Target, ABM domain-containing protein from Dacrymycetaceae: MASNPSEIKGTSIHLIAQMTAKPGQAEAILKHLKNVQVNAHSDNEPGCNRYDVVRYEDHFAVIENYSTQGDVDIHMASEQFKAFAAEVESLTVPGTFILKFFGET

Starting antibody Fv (HC and LC, each numbered sequentially along its chain): VH: EVQLVESGGGLVQPGGSLRLSCAASGFYMQIHPMSWVRQAPGKGLEWVSLIRPTEKPTYADSVKGRFIISRDNSKNTLYLQMNSLRAEDTAVYYCARNGTGDALDVWGQGTTVTVSS VL: DIQLTQSPSFLSASVGDRVTITCRASQGIGSYLAWYQQKPGKAPKLLIYGASKLESGVPSRFSGSGSGTEFKLTISSLQPEDFATYYCQQNYKKSPSTFGQGTRLEIK

Co-folded model of the target and the binder:
């Protein structure tokens, strides 16, 4: 993939995730992403500054921001994220899941 | 359908090097922690190394400085570079995915490394 | 460095028996403990994570309990396919992960 989060130094960390649902699987993806979003917006993730789920037809993106690398670790260790991670490959069109990391400018 | 397949094992002399590969299918390796675990003949399981999506790799003391874990997310493949091999490194090497609580919820079949003169 | 000690190291039992295997940690590890089953020539299989949570697809006769330093794996009614070696593993934060030495369970 294009970037590694450990390459982001001295700034908050922005994530952009993109994926295309297989036919008939868009609602399953949305349910997962909403479950992850609920936890990300809660006191369980105080370092999650943004978690926006956006959609056009079967195409989804998630726009995220975390204060530190450790906050990304907390997010990816959540039960909601793990449940999503376990199913995302089976629910998406092959080759369409993309996750990229960026620094603040 | 989730699968891990190790390769690259073989016979090598003490002091030699070997690189193991672990191909993943059915999940995106980029978003999971991954581990190597080994088992010497007739012995128990020994954790070797862990790589996380966002943190530096960690290693067992017995391999630190000699082994390097890495991955190529574009190929969905995990690696273990083993240098300065010793007879006590002889084992079956398993690739595994860390799930909830860092428990190893998916395992490969293993690849055998034999370090012998 | 966290040592796990399993007891017993070897156990002989009959189909239908209730079996308990104990794992003791050299220091407190909360509930960061997993149990695995391994048959000869095969990779280990996860049974229990978080000390007490049953992995998907694992028969309900398997259960885990404990926290801190003492943990137990219980098989409520042994089946022929349960004869194997069992390992505990700790994943306490930042410490190197370690396994217990194993418990071999054989048919009587």
């Amino acid at each position: 993939m294009a970037s590694n989060p450990s390459e982001i130094k001295g700034t908050s960390i922005h994530l952009i995730a993109q994926m295309t649902a297989k036919p008939g699987q868009a609602e399953a993806i949305l349910k997962h992403l909403k479950n992850v979003q609920v936890n990300a917006h809660s006191d369980n993730e105080p370092g999650c500054n943004r978690y926006d789920v956006v959609r056009y037809e079967d195409h989804f993106a998630v726009i995220e921001n975390y204060s530190t690398q450790g906050d990304v670790d907390i997010h990816m260790a959540s039960e909601q994220f793990k449940a999503f991670a376990a199913e995302v490959e089976s629910l998406t069109v092959p080759g369409t899941f993309i996750l990229k990391f960026f620094g603040e400018t | 359908e989730v699968q891990l397949v190790e390769s690259g094992g073989g016979l090598v002399q003490p002091g030699g090097s070997l690189r193991l590969s672990c191909a993943a299918s059915g999940f995106y390796m980029q978003i999971h922690p991954m581990s190597w675990v080994r088992q010497a003949p007739g012995k128990g399981l020994e954790w070797v190394s862990l790589i996380r999506p966002t943190e530096k790799p960690t290693y067992a003391d017995s391999v630190k400085g000699r082994f390097i874990i890495s991955r190529d997310n574009s190929k969905n493949t995990l690696y273990l570079q083993m240098n300065s091999l010793r007879a006590e490194d002889t084992a079956v090497y398993y690739c595994a995915r860390n799930g909830t609580g860092d428990a190893l919820d998916v395992w490969g079949q293993g690849t055998t490394v034999t370090v012998s003169s | 460095d966290i040592q796990l000690t399993q007891s017993p190291s070897f156990l002989s039992a009959s189909v239908g028996d209730r079996v308990t295997i104990t794992c003791r940690a050299s220091q407190g590890i909360g509930s960061y403990l997993a149990w695995y089953q391994q048959k000869p020539g095969k990779a280990p299989k996860l049974l229990i994570y978080g000390a007490s949570k049953l992995e998907s697809g694992v028969p309900s006769r398997f259960s885990g309990s404990g926290s801190g330093t003492e943990f137990k794996l219980t098989i409520s009614s042994l089946q022929p396919e349960d004869f194997a070696t069992y390992y505990c593993q700790q994943n306490y934060k930042k410490s190197p992960s370690t396994f217990g030495q194993g418990t071999r369970l054989e048919i009587k």

Everything said here about structures and outcomes alike is computed; none of it has been measured at the bench.

## Trial 1: HC threonine 100 to glutamine

The interaction between the target and the threonine 100 to glutamine mutant is predicted to benefit, and the swap is carried forward into the new parent. Residue 100 sits in CDR-H3. The starting design has no reliable modelled pose, and in the new one Gln100 makes no lasting contact with the target. The contacts therefore leave the gain unexplained.

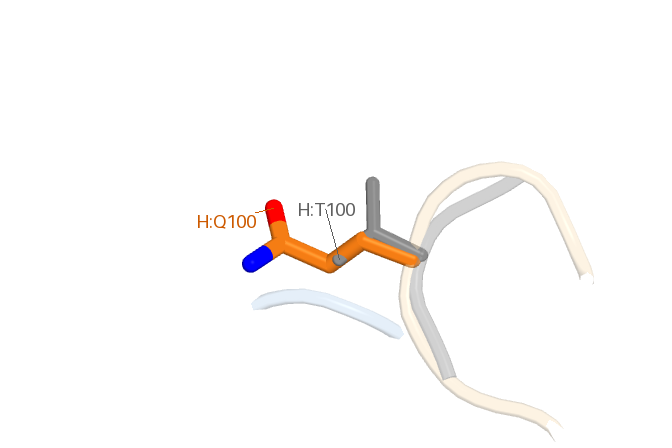
HC threonine 100 (gray) to glutamine (orange), with the old binder laid onto the new pose; target residues would be blue, but none is close enough to be drawn. The close-ups each come from a single predicted structure, whose polar contacts are dashed; some don't hold up in repeat predictions, and the text doesn't count them.

## Trial 2: HC phenylalanine 27 to tryptophan

Our model estimates that phenylalanine 27 to tryptophan strongly diminishes binding, so the parent stays. In the parent, Phe27 in CDR-H1 only grazes the target's Glu89. The mutant gives no dependable pose, so its new contacts can't be read. Tryptophan is larger than phenylalanine, and the extra bulk may not be tolerated here.

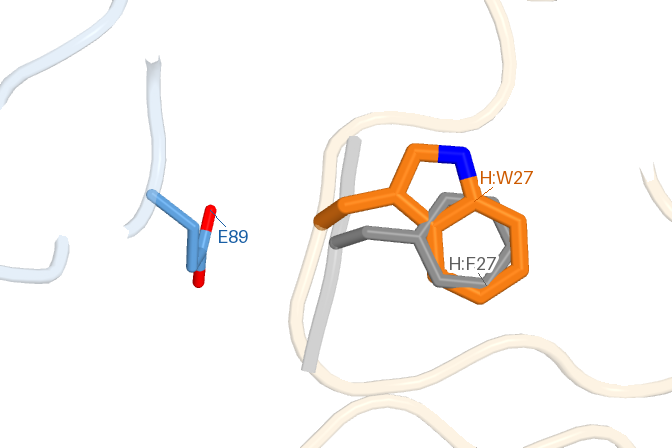
HC phenylalanine 27 to tryptophan, laid onto the parent's pose, with target Glu89.

## Trial 3: HC tyrosine 28 to valine

Due to tyrosine 28 to valine, the interaction is predicted to be badly undermined, and the parent is kept. Tyr28, also in CDR-H1, rests against the target's Val88, Glu89 and Phe97. The valine mutant has no trustworthy pose. Valine is greasy but small and has no ring, so it probably can't fill the same space.

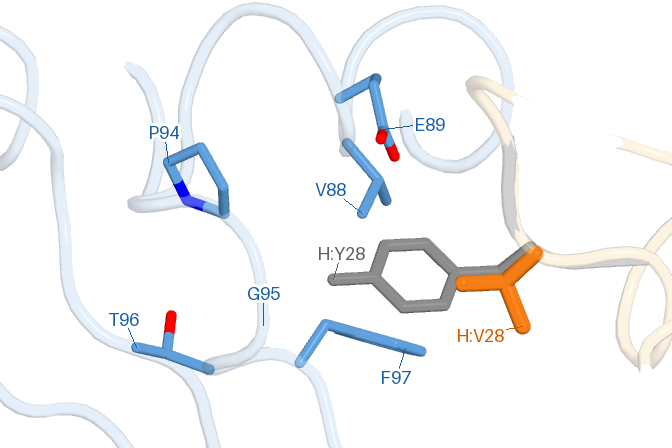
HC tyrosine 28 to valine, laid onto the parent's pose, with target Val88, Glu89, Pro94, Gly95, Thr96 and Phe97.

## Trial 4: HC aspartate 102 to valine

Binder with aspartate 102 to valine: predicted to be a far weaker hit than the running best, so the swap is dropped. In the parent, Asp102 in CDR-H3 forms a salt bridge with the target's Lys82. Valine carries no charge and can't replace that bridge, which is the likely reason for the loss. The mutant's own pose is unreliable.

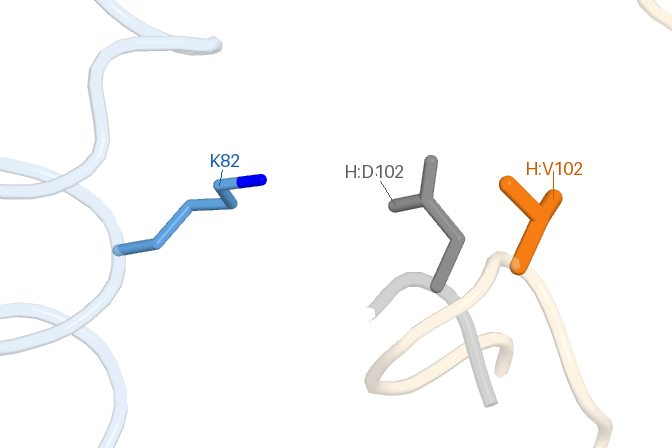
HC aspartate 102 to valine, with target Lys82.

## Trial 5: HC isoleucine 31 to leucine

The interaction between the target and the isoleucine 31 to leucine mutant is predicted to benefit greatly, and leucine 31 joins the parent. Ile31 in CDR-H1 touches the target's Phe81, Ala85, Val88 and Phe97; Leu31 keeps all of these except Val88. The two side chains are the same size and equally greasy, differing only in where they branch. The contacts alone don't account for so large a gain.

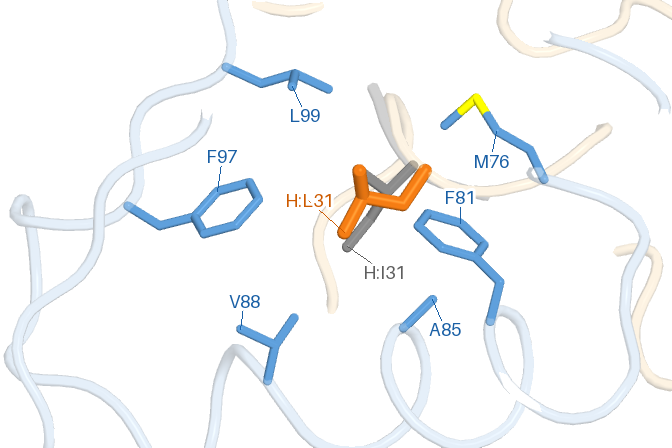
HC isoleucine 31 to leucine, with target Met76, Phe81, Ala85, Val88, Phe97 and Leu99.

## Trial 6: HC tyrosine 28 to phenylalanine, with threonine 58 to histidine

Our model estimates that tyrosine 28 to phenylalanine and threonine 58 to histidine together boost binding, and both swaps enter the parent. Phe28 keeps the contacts of Tyr28 with the target's Val88, Glu89 and Phe97, so the hydroxyl seems dispensable. Residue 58, in CDR-H2, has no stable target contact before or after. Which swap brings the gain is unknown.

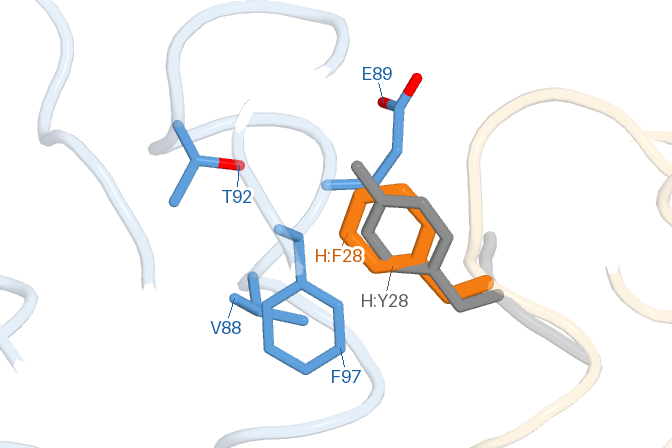
HC tyrosine 28 to phenylalanine, with target Val88, Glu89, Thr92 and Phe97.

## Trial 7: HC phenylalanine 28 to arginine

Due to phenylalanine 28 to arginine, the interaction is predicted to be severely undermined, and the parent stands. Arg28 still touches the target's Glu89, and its side chain hydrogen-bonds to the backbone of Phe97, but the contact with Val88 is gone. In CDR-H3, Gln100 loses its contacts with Glu79, while the backbone of Gly101 gains a hydrogen bond to that residue. A charged chain is probably a poor substitute for a greasy ring beside Val88 and Phe97, even with an acidic neighbor.

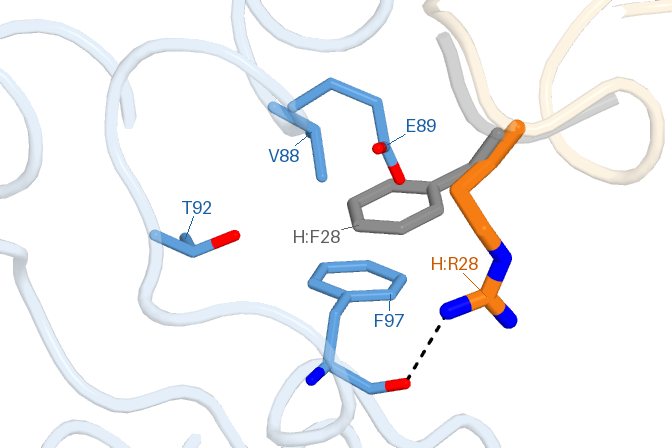
HC phenylalanine 28 to arginine, with target Val88, Glu89, Thr92 and Phe97.

## Trial 8: HC phenylalanine 28 to methionine, with aspartate 102 to valine

Binder with phenylalanine 28 to methionine and aspartate 102 to valine: predicted to be a far weaker hit than the running best, so neither swap is kept. The parent's contacts at stake are those of Phe28 with Val88, Glu89 and Phe97, and the Asp102 salt bridge with Lys82. No reliable pose comes back. Valine 102 was already harmful alone in an earlier parent, so this pair says little about methionine.

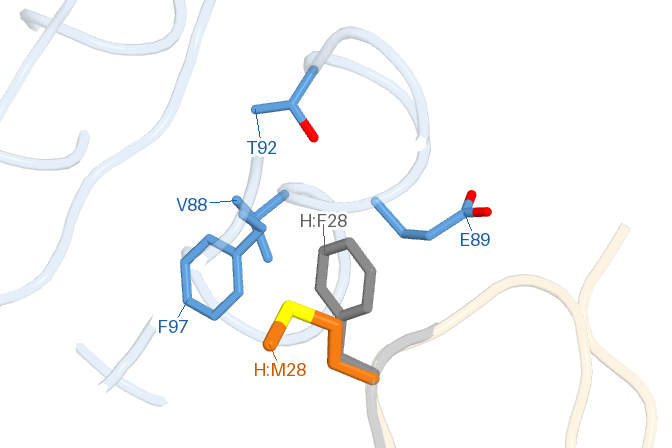
HC phenylalanine 28 to methionine, laid onto the parent's pose, with target Val88, Glu89, Thr92 and Phe97.

## Trial 9: HC glycine 26 to leucine

The interaction between the target and the glycine 26 to leucine mutant is predicted to be essentially unaffected, and the parent stays as it is. Gly26, at the start of CDR-H1, lies at the fringe of the interface with a faint contact to the target's Glu89. Leu26 makes the same faint contact. The added greasy bulk probably meets too little of the target to matter.

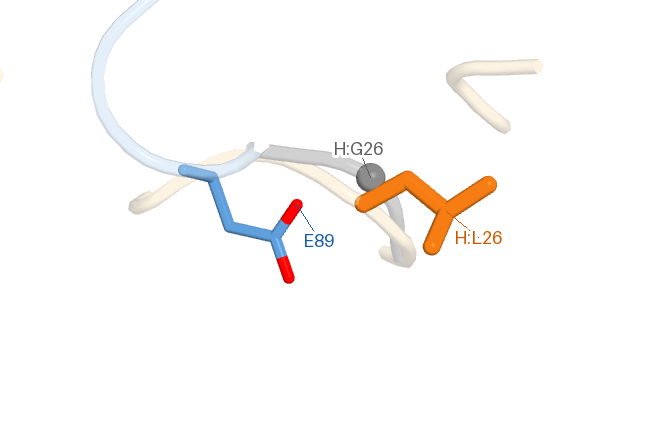
HC glycine 26 to leucine, with target Glu89.

## Trial 10: HC phenylalanine 28 to proline, with threonine 54 to valine

Our model estimates that phenylalanine 28 to proline and threonine 54 to valine together sharply diminish binding, and the parent remains. Thr54 in CDR-H2 touches the target's Pro5, Val72 and Asp73, and hydrogen-bonds to Asp73. Valine has a similar size but no hydroxyl for that bond, while proline removes the ring at 28. Either could be to blame, and the mutant has no sound pose to help decide.

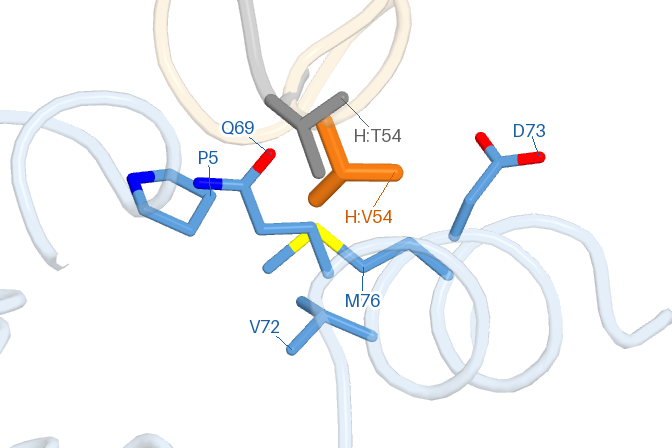
HC threonine 54 to valine, with target Pro5, Gln69, Val72, Asp73 and Met76.

## Trial 11: HC glycine 99 to tryptophan

Due to glycine 99 to tryptophan, the interaction is predicted to be heavily undermined, and the swap is discarded. The backbone of Gly99, in CDR-H3, hydrogen-bonds to the target's Lys82. Glycine has no side chain to get in the way; tryptophan has the largest of all, and it likely prevents this close approach. The mutant's pose can't be relied on.

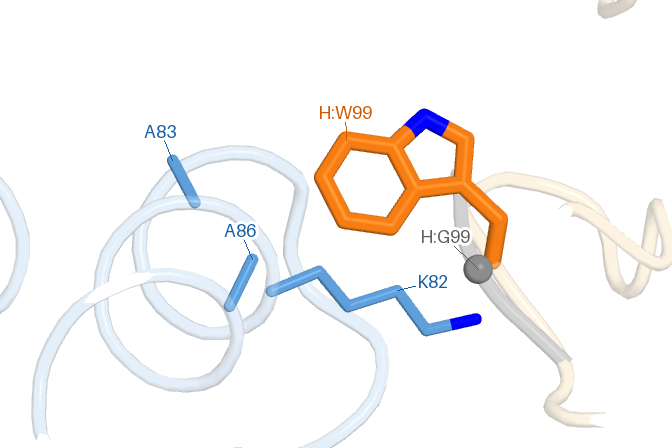
HC glycine 99 to tryptophan, laid onto the parent's pose, with target Lys82, Ala83 and Ala86.

## Trial 12: HC phenylalanine 27 to arginine, with phenylalanine 28 to asparagine

Binder with phenylalanine 27 to arginine and phenylalanine 28 to asparagine: predicted to be a far weaker hit than the running best, so the parent holds. There are new contacts: the Arg27 backbone and Asn28 both hydrogen-bond to the target's Glu89, and HC Glu55 bonds to Ser6. However, residue 28 no longer touches Phe97, and CDR-H3 loses the Gly99 bond to Lys82 and the Gln100 contacts with Glu79. The new polar contacts apparently don't repay those losses, though the two swaps can't be separated.

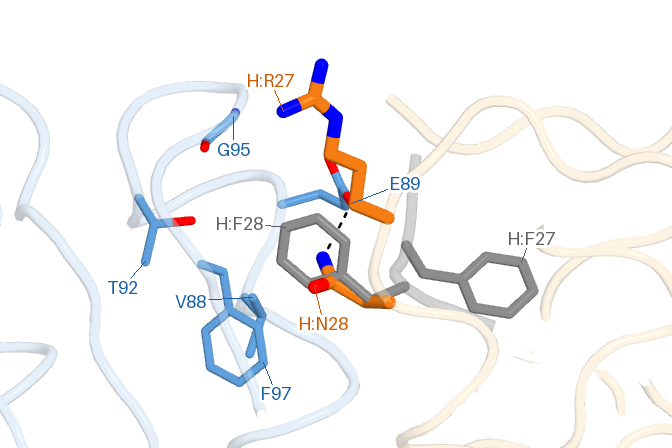
HC phenylalanine 27 to arginine and phenylalanine 28 to asparagine, with target Val88, Glu89, Thr92, Gly95 and Phe97.

## Trial 13: HC leucine 31 to tyrosine, with threonine 54 to serine

The interaction between the target and the leucine 31 to tyrosine, threonine 54 to serine mutant is predicted to suffer greatly, and the parent is unchanged. Leu31 touches Phe81, Ala85 and Phe97 on the target. Tyrosine is bulkier and more polar, which may not suit that greasy spot. Serine keeps threonine's hydroxyl but loses its methyl group. With no firm pose, the blame can't be divided.

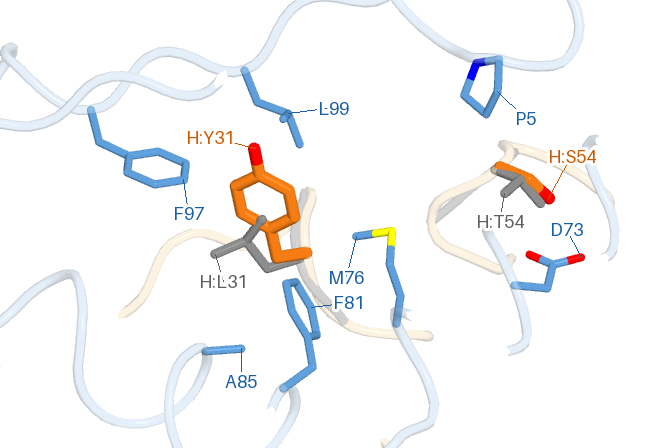
HC leucine 31 to tyrosine and threonine 54 to serine, laid onto the parent's pose, with target Pro5, Asp73, Met76, Phe81, Ala85, Phe97 and Leu99.

## Trial 14: HC phenylalanine 28 to threonine, with arginine 97 to tyrosine

Our model estimates that phenylalanine 28 to threonine and arginine 97 to tyrosine together greatly diminish binding, and the parent is retained. Phe28 has broad contact with Val88, Glu89 and Phe97, whereas Arg97 in CDR-H3 only brushes the target's Ala86. Threonine is small and partly polar, so losing the ring is a plausible cause, but the pair leaves this unproven. The mutant lacks a credible pose.

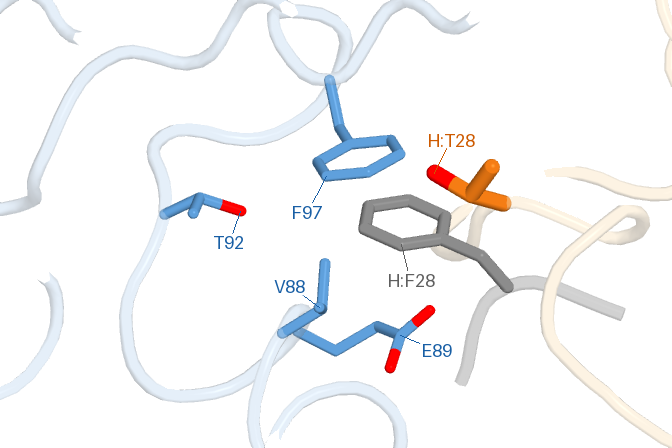
HC phenylalanine 28 to threonine, with target Val88, Glu89, Thr92 and Phe97.

## Trial 15: HC glycine 26 to aspartate, with proline 53 to isoleucine

Due to glycine 26 to aspartate and proline 53 to isoleucine, the interaction is predicted to be profoundly undermined, and both swaps are left behind. Asp26 places a negative charge near the target's Glu89, also negative, and repulsion may contribute. Ile53 in CDR-H2 keeps proline's contact with the target's Met76, yet its share in the loss remains open.

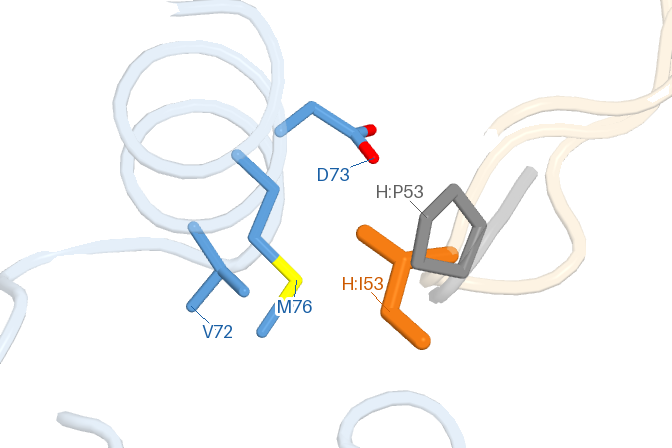
HC proline 53 to isoleucine, with target Val72, Asp73 and Met76.

## Trial 16: HC proline 33 to alanine, with asparagine 98 to threonine

Binder with proline 33 to alanine and asparagine 98 to threonine: predicted to be a stronger hit than the running best, so both swaps pass into the parent. Residue 33 in CDR-H1 has no durable target contact either way, and residue 98 in CDR-H3 stays only marginally near Lys82. Nearby, the Gly101 backbone gains a hydrogen bond to the target's Glu79, though Asp102 now sits close to that like-charged residue. The new bond may help, but neither swap can be credited alone.

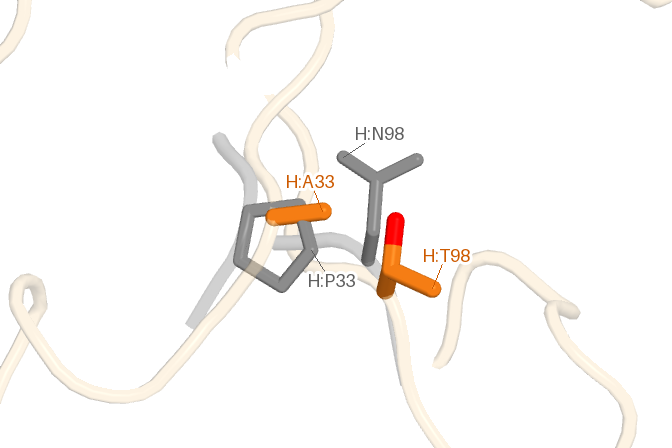
HC proline 33 to alanine and asparagine 98 to threonine, with no target residue close enough to be drawn.

## Trial 17: HC lysine 56 to histidine, with glycine 99 to arginine

The interaction between the target and the lysine 56 to histidine, glycine 99 to arginine mutant is predicted to suffer severely, and the parent stays. Residue 56 in CDR-H2 has only a slight contact with the target's Asp73 before and after. Arg99 gains contact with Ala86, but the residue 99 backbone bond to Lys82 disappears, as do the Gln100 and Gly101 bonds to Glu79. A large side chain at 99 probably disturbs this loop, though histidine 56 is not ruled out.

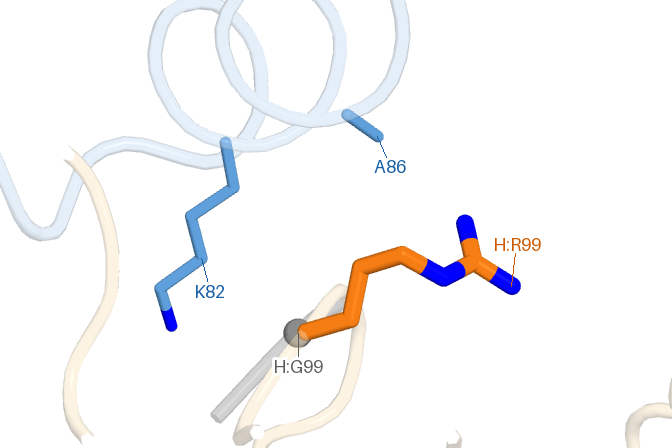
HC glycine 99 to arginine, with target Lys82 and Ala86.

## The overall best

The best design is the parent left by trial 16, predicted to be far better than the start. It carries glutamine 100, leucine 31, phenylalanine 28, histidine 58, alanine 33 and threonine 98, all in HC: VH: EVQLVESGGGLVQPGGSLRLSCAASGFFMQLHAMSWVRQAPGKGLEWVSLIRPTEKPHYADSVKGRFIISRDNSKNTLYLQMNSLRAEDTAVYYCARTGQGDALDVWGQGTTVTVSS VL: DIQLTQSPSFLSASVGDRVTITCRASQGIGSYLAWYQQKPGKAPKLLIYGASKLESGVPSRFSGSGSGTEFKLTISSLQPEDFATYYCQQNYKKSPSTFGQGTRLEIK

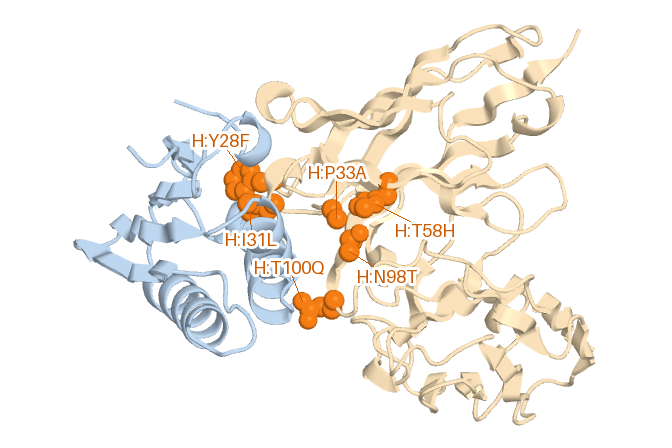
The whole final complex, with the target in pale blue, the binder in pale orange and the side chains that differ from the start as orange spheres.

## What this target wants from a binder

The modelled interface is carried by the three HC loops. In CDR-H1, the predictions favor an aromatic residue at 28, against Val88, Glu89 and Phe97 of the target. Valine and arginine each fail there alone; methionine, proline, asparagine and threonine fail only in pairs, so they are weaker evidence. Position 31 favors leucine, which reaches Met76, Phe81, Ala85 and Phe97. Position 27 is best left as phenylalanine, and 26 accepts leucine, while an acid there, near Glu89, looks risky.

In CDR-H2, threonine 54 suits the spot beside Pro5, Val72 and Asp73, offering both a hydroxyl and a methyl group, though its replacements were only tried alongside other swaps. In CDR-H3, the predictions favor a negative charge at 102 for Lys82, glycine at 99 so that its backbone can reach the same lysine, and glutamine at 100, whose side chain bonds to the backbone of Glu79 in the final model.

The things to avoid are bulk at 99, loss of the charge at 102, and small or charged side chains at 28. The benefits seen with histidine 58, alanine 33 and threonine 98 came in pairs, so their separate value remains unknown.